# Fitting a nanobody to an acidic patch on a tail assembly chaperone

A surface crowded with glutamates is an awkward thing to bind. Its carboxylates are well solvated, and covering them costs energy unless the binder supplies replacement partners. The site considered here, on a tail assembly chaperone from a prokaryotic dsDNA virus, also mixes aromatic rings among those charges. All structures and binding effects described here are computed by modelling the interface, and none is measured.

Target sequence: MKKAKLKVRPDKASGQTFKAFEVEVRELNLQERAELNDKIMDKEVKQNFSFWLSIIKDCTDYSDEELNEYSLEELVQMSSVIIENANKKKLKK

Starting nanobody: DVQLQASGGGSVQAGGSLRLSCVASQNVDSFLSMGWYRQVPGSQRERVALIKDDKMYYAGSVEGRFTISRDNAKNSIYLQMNNLKPEDSAVYYCRARDSEPYWGQGTQVTVSS

A model of the two together, with the target as the first chain:
Amino acid sequence: MKKAKLKVRPDKASGQTFKAFEVEVRELNLQERAELNDKIMDKEVKQNFSFWLSIIKDCTDYSDEELNEYSLEELVQMSSVIIENANKKKLKK
Amino acid sequence: DVQLQASGGGSVQAGGSLRLSCVASQNVDSFLSMGWYRQVPGSQRERVALIKDDKMYYAGSVEGRFTISRDNAKNSIYLQMNNLKPEDSAVYYCRARDSEPYWGQGTQVTVSS
Repeated sequence: MKKAKLKVRPDKASGQTFKAFEVEVRELNLQERAELNDKIMDKEVKQNFSFWLSIIKDCTDYSDEELNEYSLEELVQMSSVIIENANKKKLKK
Repeated sequence: DVQLQASGGGSVQAGGSLRLSCVASQNVDSFLSMGWYRQVPGSQRERVALIKDDKMYYAGSVEGRFTISRDNAKNSIYLQMNNLKPEDSAVYYCRARDSEPYWGQGTQVTVSS
């Protein structure tokens, strides 16, 4: 299965201070991207931290032990970068 | 291409001490985390100690006895092992991680009663 390396950078506007790092993500096929988008767009599901952690687990091969190495703010930014990559679109021009 | 070289293993009697060293081929600050793992034959490799963001974490079985440290000038991390017990006998591995793990070759630690 093909993987991509993504750079995760702190959002300085939000006050994040972690050191930038890379993550490996699985490249999702069309059906997987659609399922991911449906999950994100589901207004019946509360998008709390456990939800975002589930997105990371859906899109990476990291073990729980490996994921426990990241801080909360690192995981938040990781999920954001993964979702952006899955859409393959910049949010704006 | 990350290379890690672990050393400092050996044989010691229970209650003794050893210090393990791991030299990296690049600046040890460039990794997300670095740590020490150990493995006995027939078991999975287990984490012993970890450094991330200048914080140190230990397995419960070694806390208070083992100390992980880092020396950026020597591109090295260390594991000071005090009050060694026979159950500490294992092959010890250095690991560095960014998006993926890199492993050194193991160094044998043998603790006799």

Numbering runs sequentially along each chain, without an antibody numbering scheme. Substitutions are always in the binder, and each candidate is compared with the reference, the best design so far.

## The basic residues facing target E69

The first candidate changes K to I at position 52 and R to F at position 97. The predicted effect is strongly negative. In the reference, K52 in CDR2 hydrogen-bonds to the backbone of target E69 and forms a salt bridge with E74. R97 in CDR3 pairs with target E69, packs against E66 and Y70, and hydrogen-bonds to Y70. Hydrophobic replacements cannot supply these polar bonds, which may be why no reliable pose emerges.

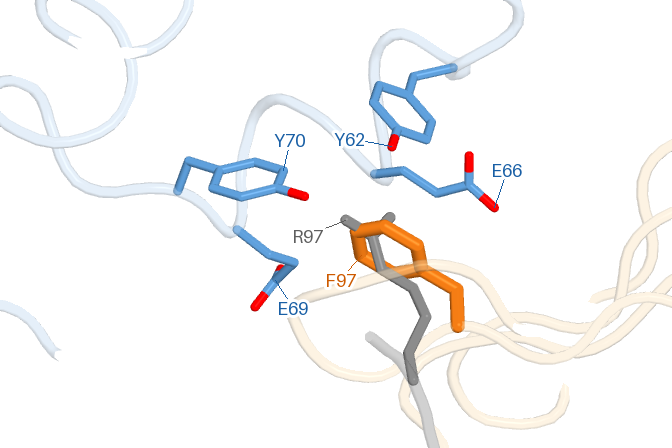
R to F at position 97 near target Y62, E66, E69 and Y70, with the old side chain gray, the new one orange and target residues blue. In every panel, a dashed line is a polar contact in that particular model; the text counts only contacts that most of the models share.

Changing K to Y at position 52 and R to F at position 95 is predicted to be very harmful. Binder R95, in CDR3, also forms a salt bridge with target E69, so both substitutions withdraw positive charge from the acidic patch. The model cannot place this candidate confidently.

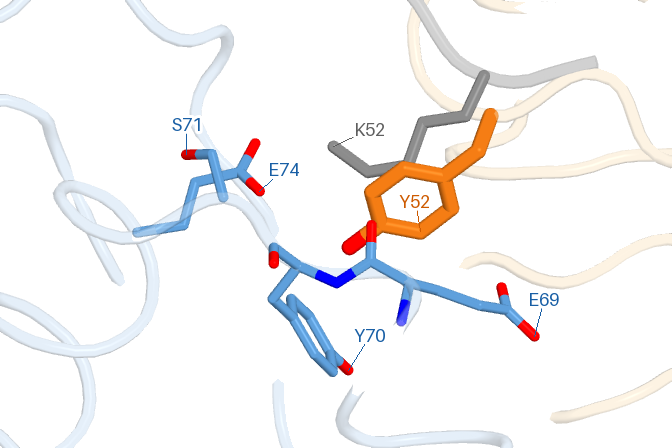
K to Y at position 52, overlaid on the reference pose beside target E69, Y70, S71 and E74.

## CDR3 and its neighbouring loops

Next come D to S at position 29, L to Y at 32, R to Q at 97 and S to E at 99. Their predicted effect is sharply negative. In CDR1 of the reference, D29 makes a backbone hydrogen bond to target K19, and L32 rests on target F21 and Y70. Binder S99 lies against target E22 and V23. Adding an acid there while neutralizing position 97 plausibly worsens the charge match, though no dependable pose confirms this.

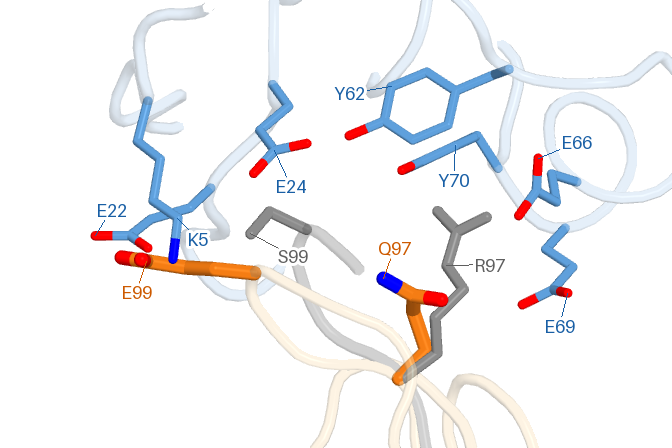
R to Q at position 97 and S to E at 99, overlaid on the reference pose near target E22, E24, E66 and E69.

A candidate with L to K at position 50, R to N at 97, D to L at 98 and E to K at 100 is predicted to be very harmful. Binder L50 normally packs against target E69, D98 only grazes the target, and E100 sits unfavourably near target E24. Despite a more positive net charge, the pose becomes uncertain, suggesting that the placement of charge matters.

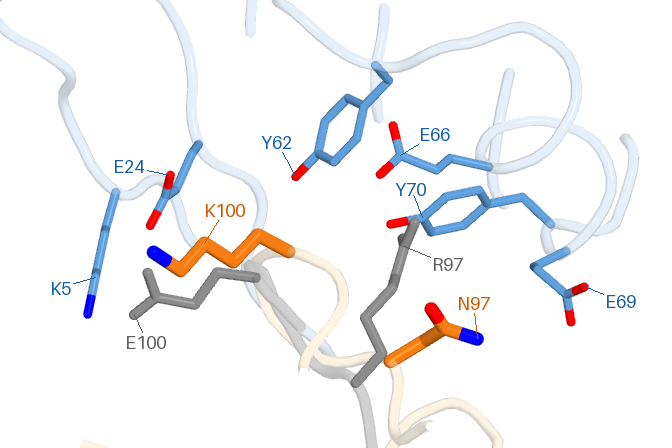
R to N at position 97 and E to K at 100, with target E24, E66, E69 and Y70.

With D to E at position 53 and R to Q at 97, the predicted effect is heavily negative, and docking is uncertain. Position 53 remains acidic beside target E74, so the larger chemical change is at 97. Glutamine can donate hydrogen bonds but lacks arginine's charge and reach.

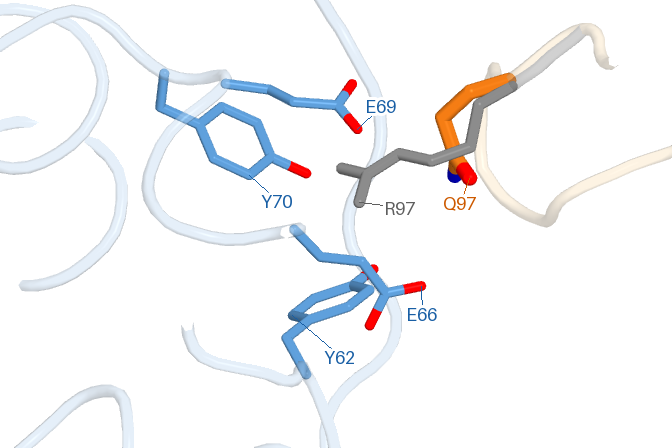
R to Q at position 97, overlaid on the reference pose with target Y62, E66, E69 and Y70.

Substituting K to M at position 52 and D to S at 53 is predicted to do great harm. Serine removes the like charge near target E74, but methionine gives up the lysine's bonds to target E74 and E69. No credible pose remains, so any relief is apparently outweighed.

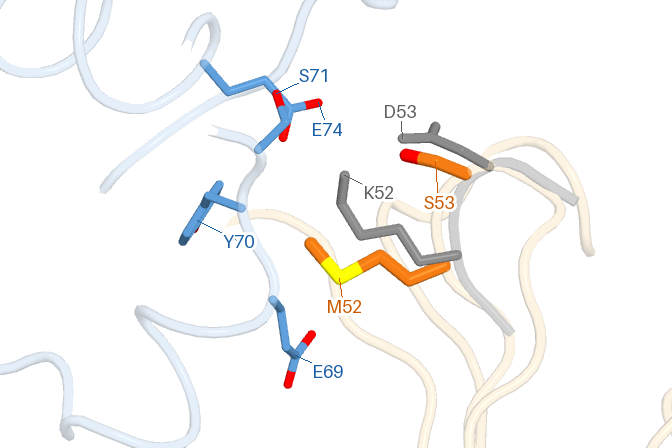
K to M at position 52 and D to S at 53, overlaid on the reference pose near target E69, Y70, S71 and E74.

The following candidate combines D to S at position 29, L to Y at 32, R to N at 97 and E to D at 100. The predicted effect is strongly negative. Asparagine is too short to mimic R97, and aspartate keeps an acid near target E24. Without a trustworthy pose, the contribution of the CDR1 changes is unknown.

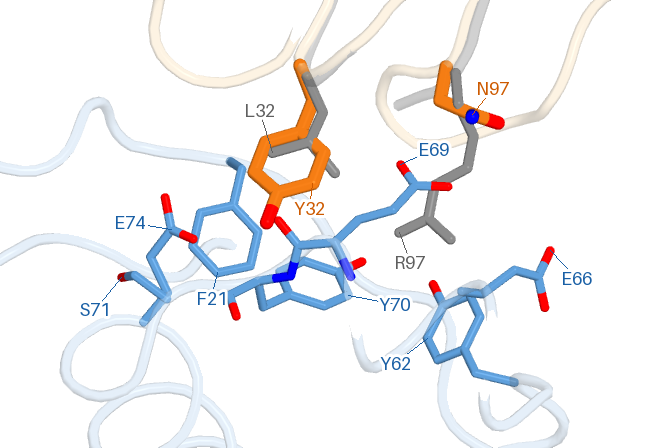
R to N at position 97 and L to Y at 32, overlaid on the reference pose near target F21, E66, E69 and Y70.

## Packing around target F21, E69 and Y70

Changing S to M at position 30 and L to V at 50 is predicted to be very harmful. Binder S30 only brushes target K19, while L50 lies against target E69. The shorter valine may lose that packing, but such modest contacts hardly explain why the whole pose becomes uncertain.

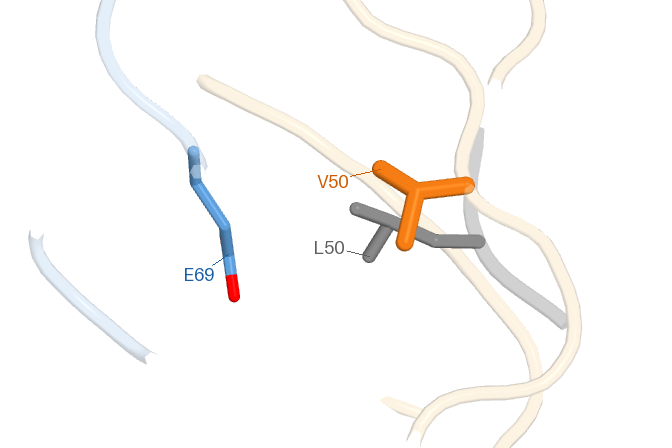
L to V at position 50 beside target E69.

For L to R at position 32 with L to E at 50, the predicted effect is sharply negative. One substitution puts a charge where leucine meets the rings of target F21 and Y70, and the other puts an acid where leucine meets target E69. Either could account for the lack of a convincing pose.

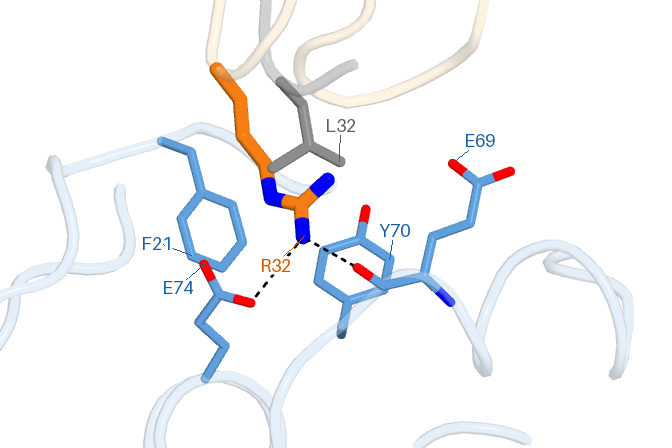
L to R at position 32 among target F21, E69, Y70 and E74.

The pair L to A at position 32 and S to T at 33 is predicted to be highly harmful, with no reliable placement. Alanine probably cannot reach the target rings that L32 covers. Threonine keeps the hydroxyl that S33 offers target E69, but its extra methyl group may alter the fit.

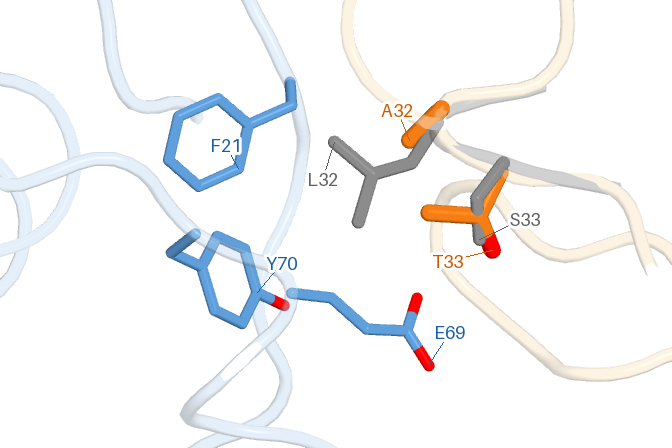
L to A at position 32 and S to T at 33, overlaid on the reference pose with target F21, E69 and Y70.

Another candidate changes L to F at position 32 and S to A at 99. The predicted effect is positive. F32 retains the packing on target F21 and Y70 and extends it to E69 and E74, as might be expected of a broader ring. A99 still meets target E22 and V23, adds K5, and keeps the backbone hydrogen bond to Y62, which needs no serine hydroxyl. Binder R97 also gains a hydrogen bond to the backbone of target E66. The credit cannot be divided, and both substitutions enter the reference.

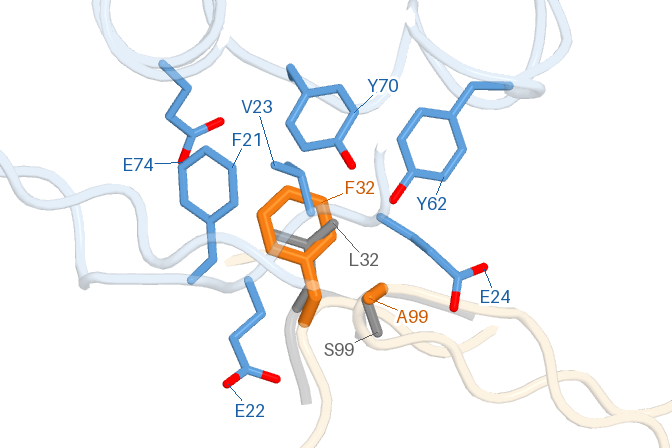
S to A at position 99 and L to F at 32, with target F21, E22, V23, Y62, Y70 and E74.

## CDR3 between target E24 and E66

Together, F to N at position 32, L to N at 50, R to W at 97 and D to S at 98 are predicted to be very harmful. Small polar groups replace the hydrophobic contacts at 32 and 50, and tryptophan cannot reproduce the salt bridge to target E69. These losses may jointly explain the uncertain pose.

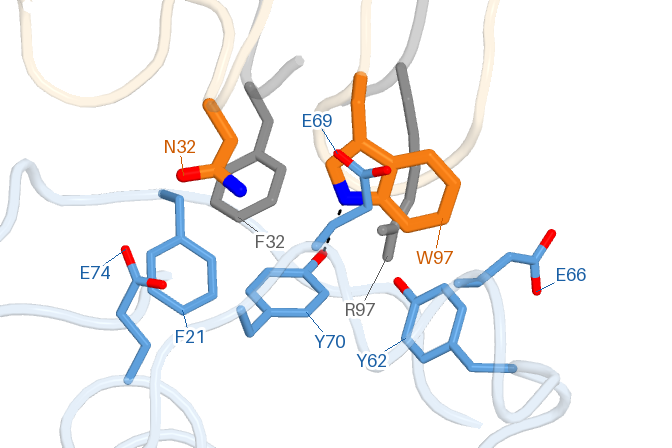
R to W at position 97 and F to N at 32, near target F21, E66, E69 and Y70.

R to D at position 97 with D to L at 98 has a large negative predicted effect and yields no dependable pose. Binder D98 scarcely meets target E22, so the likelier cause is the charge reversal at 97, beside target E66 and E69.

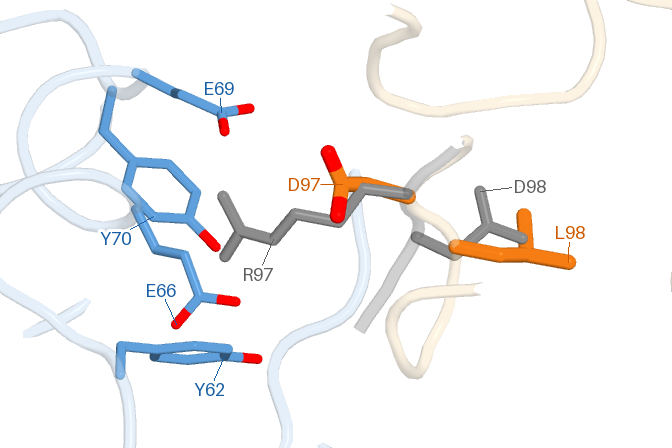
R to D at position 97 and D to L at 98, overlaid on the reference pose with target Y62, E66, E69 and Y70.

The next candidate carries S to A at position 33, R to H at 95, E to R at 100 and P to T at 101. This set is predicted to be very helpful. R100 replaces repulsion from target E24 with packing and a salt bridge. T101 hydrogen-bonds to target E66, which proline only grazed. H95 trades the salt bridge with target E69 for a hydrogen bond and packing, while A33 gives up the serine's bond to it.

The contacts also shift elsewhere. Framework Y37 now hydrogen-bonds to target E69, and framework R45 pairs with target E65. Binder D29 loses its bond to target K19, and binder R47 and F32 lose contact with target E69. The charge reversal at 100 is an attractive explanation, but it is not isolated. All four substitutions are carried into the reference.

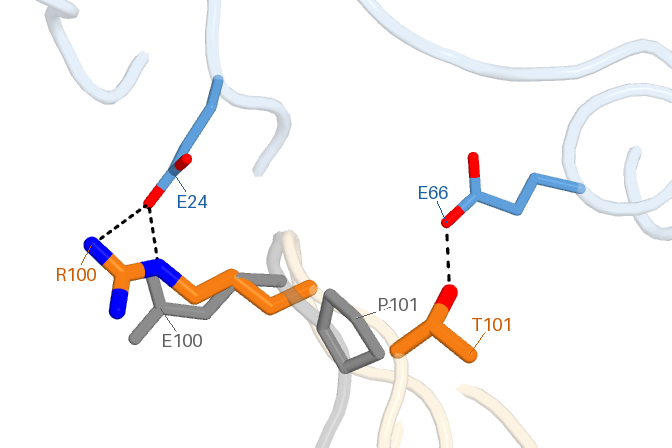
E to R at position 100 and P to T at 101, with target E24 and E66.

Changing F to I at position 32, L to P at 50, R to S at 97 and R to S at 100 gives a strongly negative predicted effect. The serines forfeit salt bridges to target E69 and E24, isoleucine offers less packing surface, and proline may distort the backbone. The model finds no convincing placement.

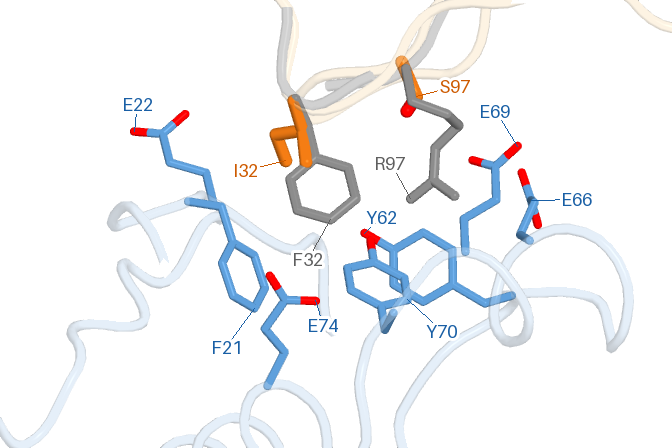
R to S at position 97 and F to I at 32, overlaid on the reference pose near target F21, E66, E69 and Y70.

A to S at position 33, L to F at 50, R to Q at 100 and T to W at 101 are together predicted to be very harmful. Although the original serine returns, glutamine cannot form the salt bridge to target E24. Bulky rings at 50 and 101 may also crowd target E69 and E66, but the pose is too uncertain to tell.

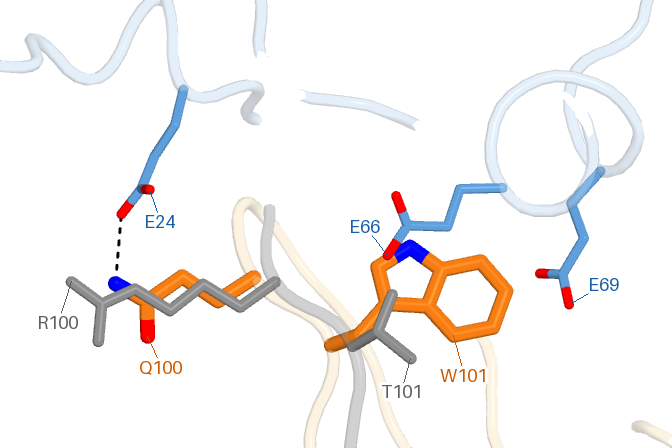
T to W at position 101 and R to Q at 100, with target E24, E66 and E69.

## The contacts at target F21 and E22

With F to Y at position 32 and A to H at 99, the predicted effect is negative. Y32 keeps the phenylalanine's packing and adds hydrogen bonds to target E74 and the backbone of E69. H99 keeps the alanine's contacts and reaches target K5, while binder R100 stops packing on target E24. The contacts do not clearly explain the decline, though histidine may displace its neighbour, or burying the hydroxyl may cost more than its bonds repay. The reference is unchanged.

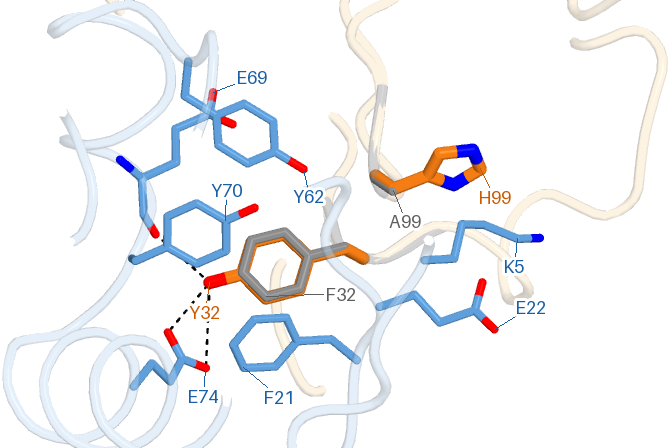
A to H at position 99 and F to Y at 32, with target K5, F21, E22, Y62, E69, Y70 and E74.

## The interface as a whole

The best design carries F32, A33, H95, A99, R100 and T101. Its predicted binding is far better than that of the starting nanobody, although the modelled interface is only moderately confident.

Final sequence: DVQLQASGGGSVQAGGSLRLSCVASQNVDSFFAMGWYRQVPGSQRERVALIKDDKMYYAGSVEGRFTISRDNAKNSIYLQMNNLKPEDSAVYYCHARDARTYWGQGTQVTVSS

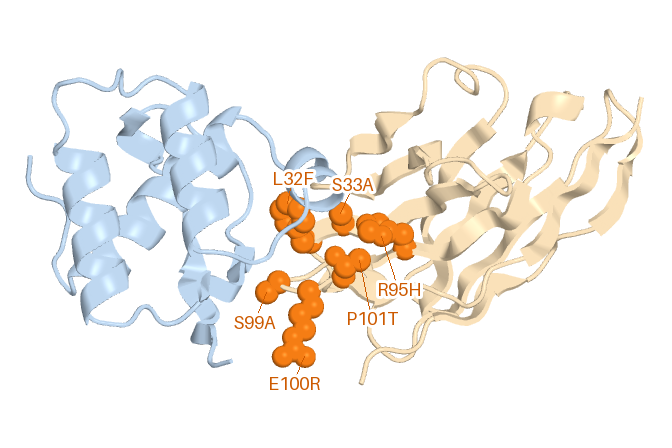
The final complex, with the target pale blue, the binder pale orange and side chains that differ from the start as orange spheres.

The predictions favor a binder that gives this target's glutamates well-placed partners: R97 for E69, K52 for E74, R100 for E24 and framework R45 for E65. Neutral donors complete the network, with binder Y37 and H95 serving target E69 and binder T101 serving target E66. For packing, the predictions favor phenylalanine at 32 against target F21 and Y70, leucine at 50, and a small residue at 99, whose backbone bonds to target Y62.

Replacing K52, R97 or L50 looks risky, since every candidate that does so fares much worse, although always with other substitutions present. The predictions also argue against acids at 97, 99 and 100, and against assuming that extra positive charge or extra hydrogen bonds will help wherever they are placed.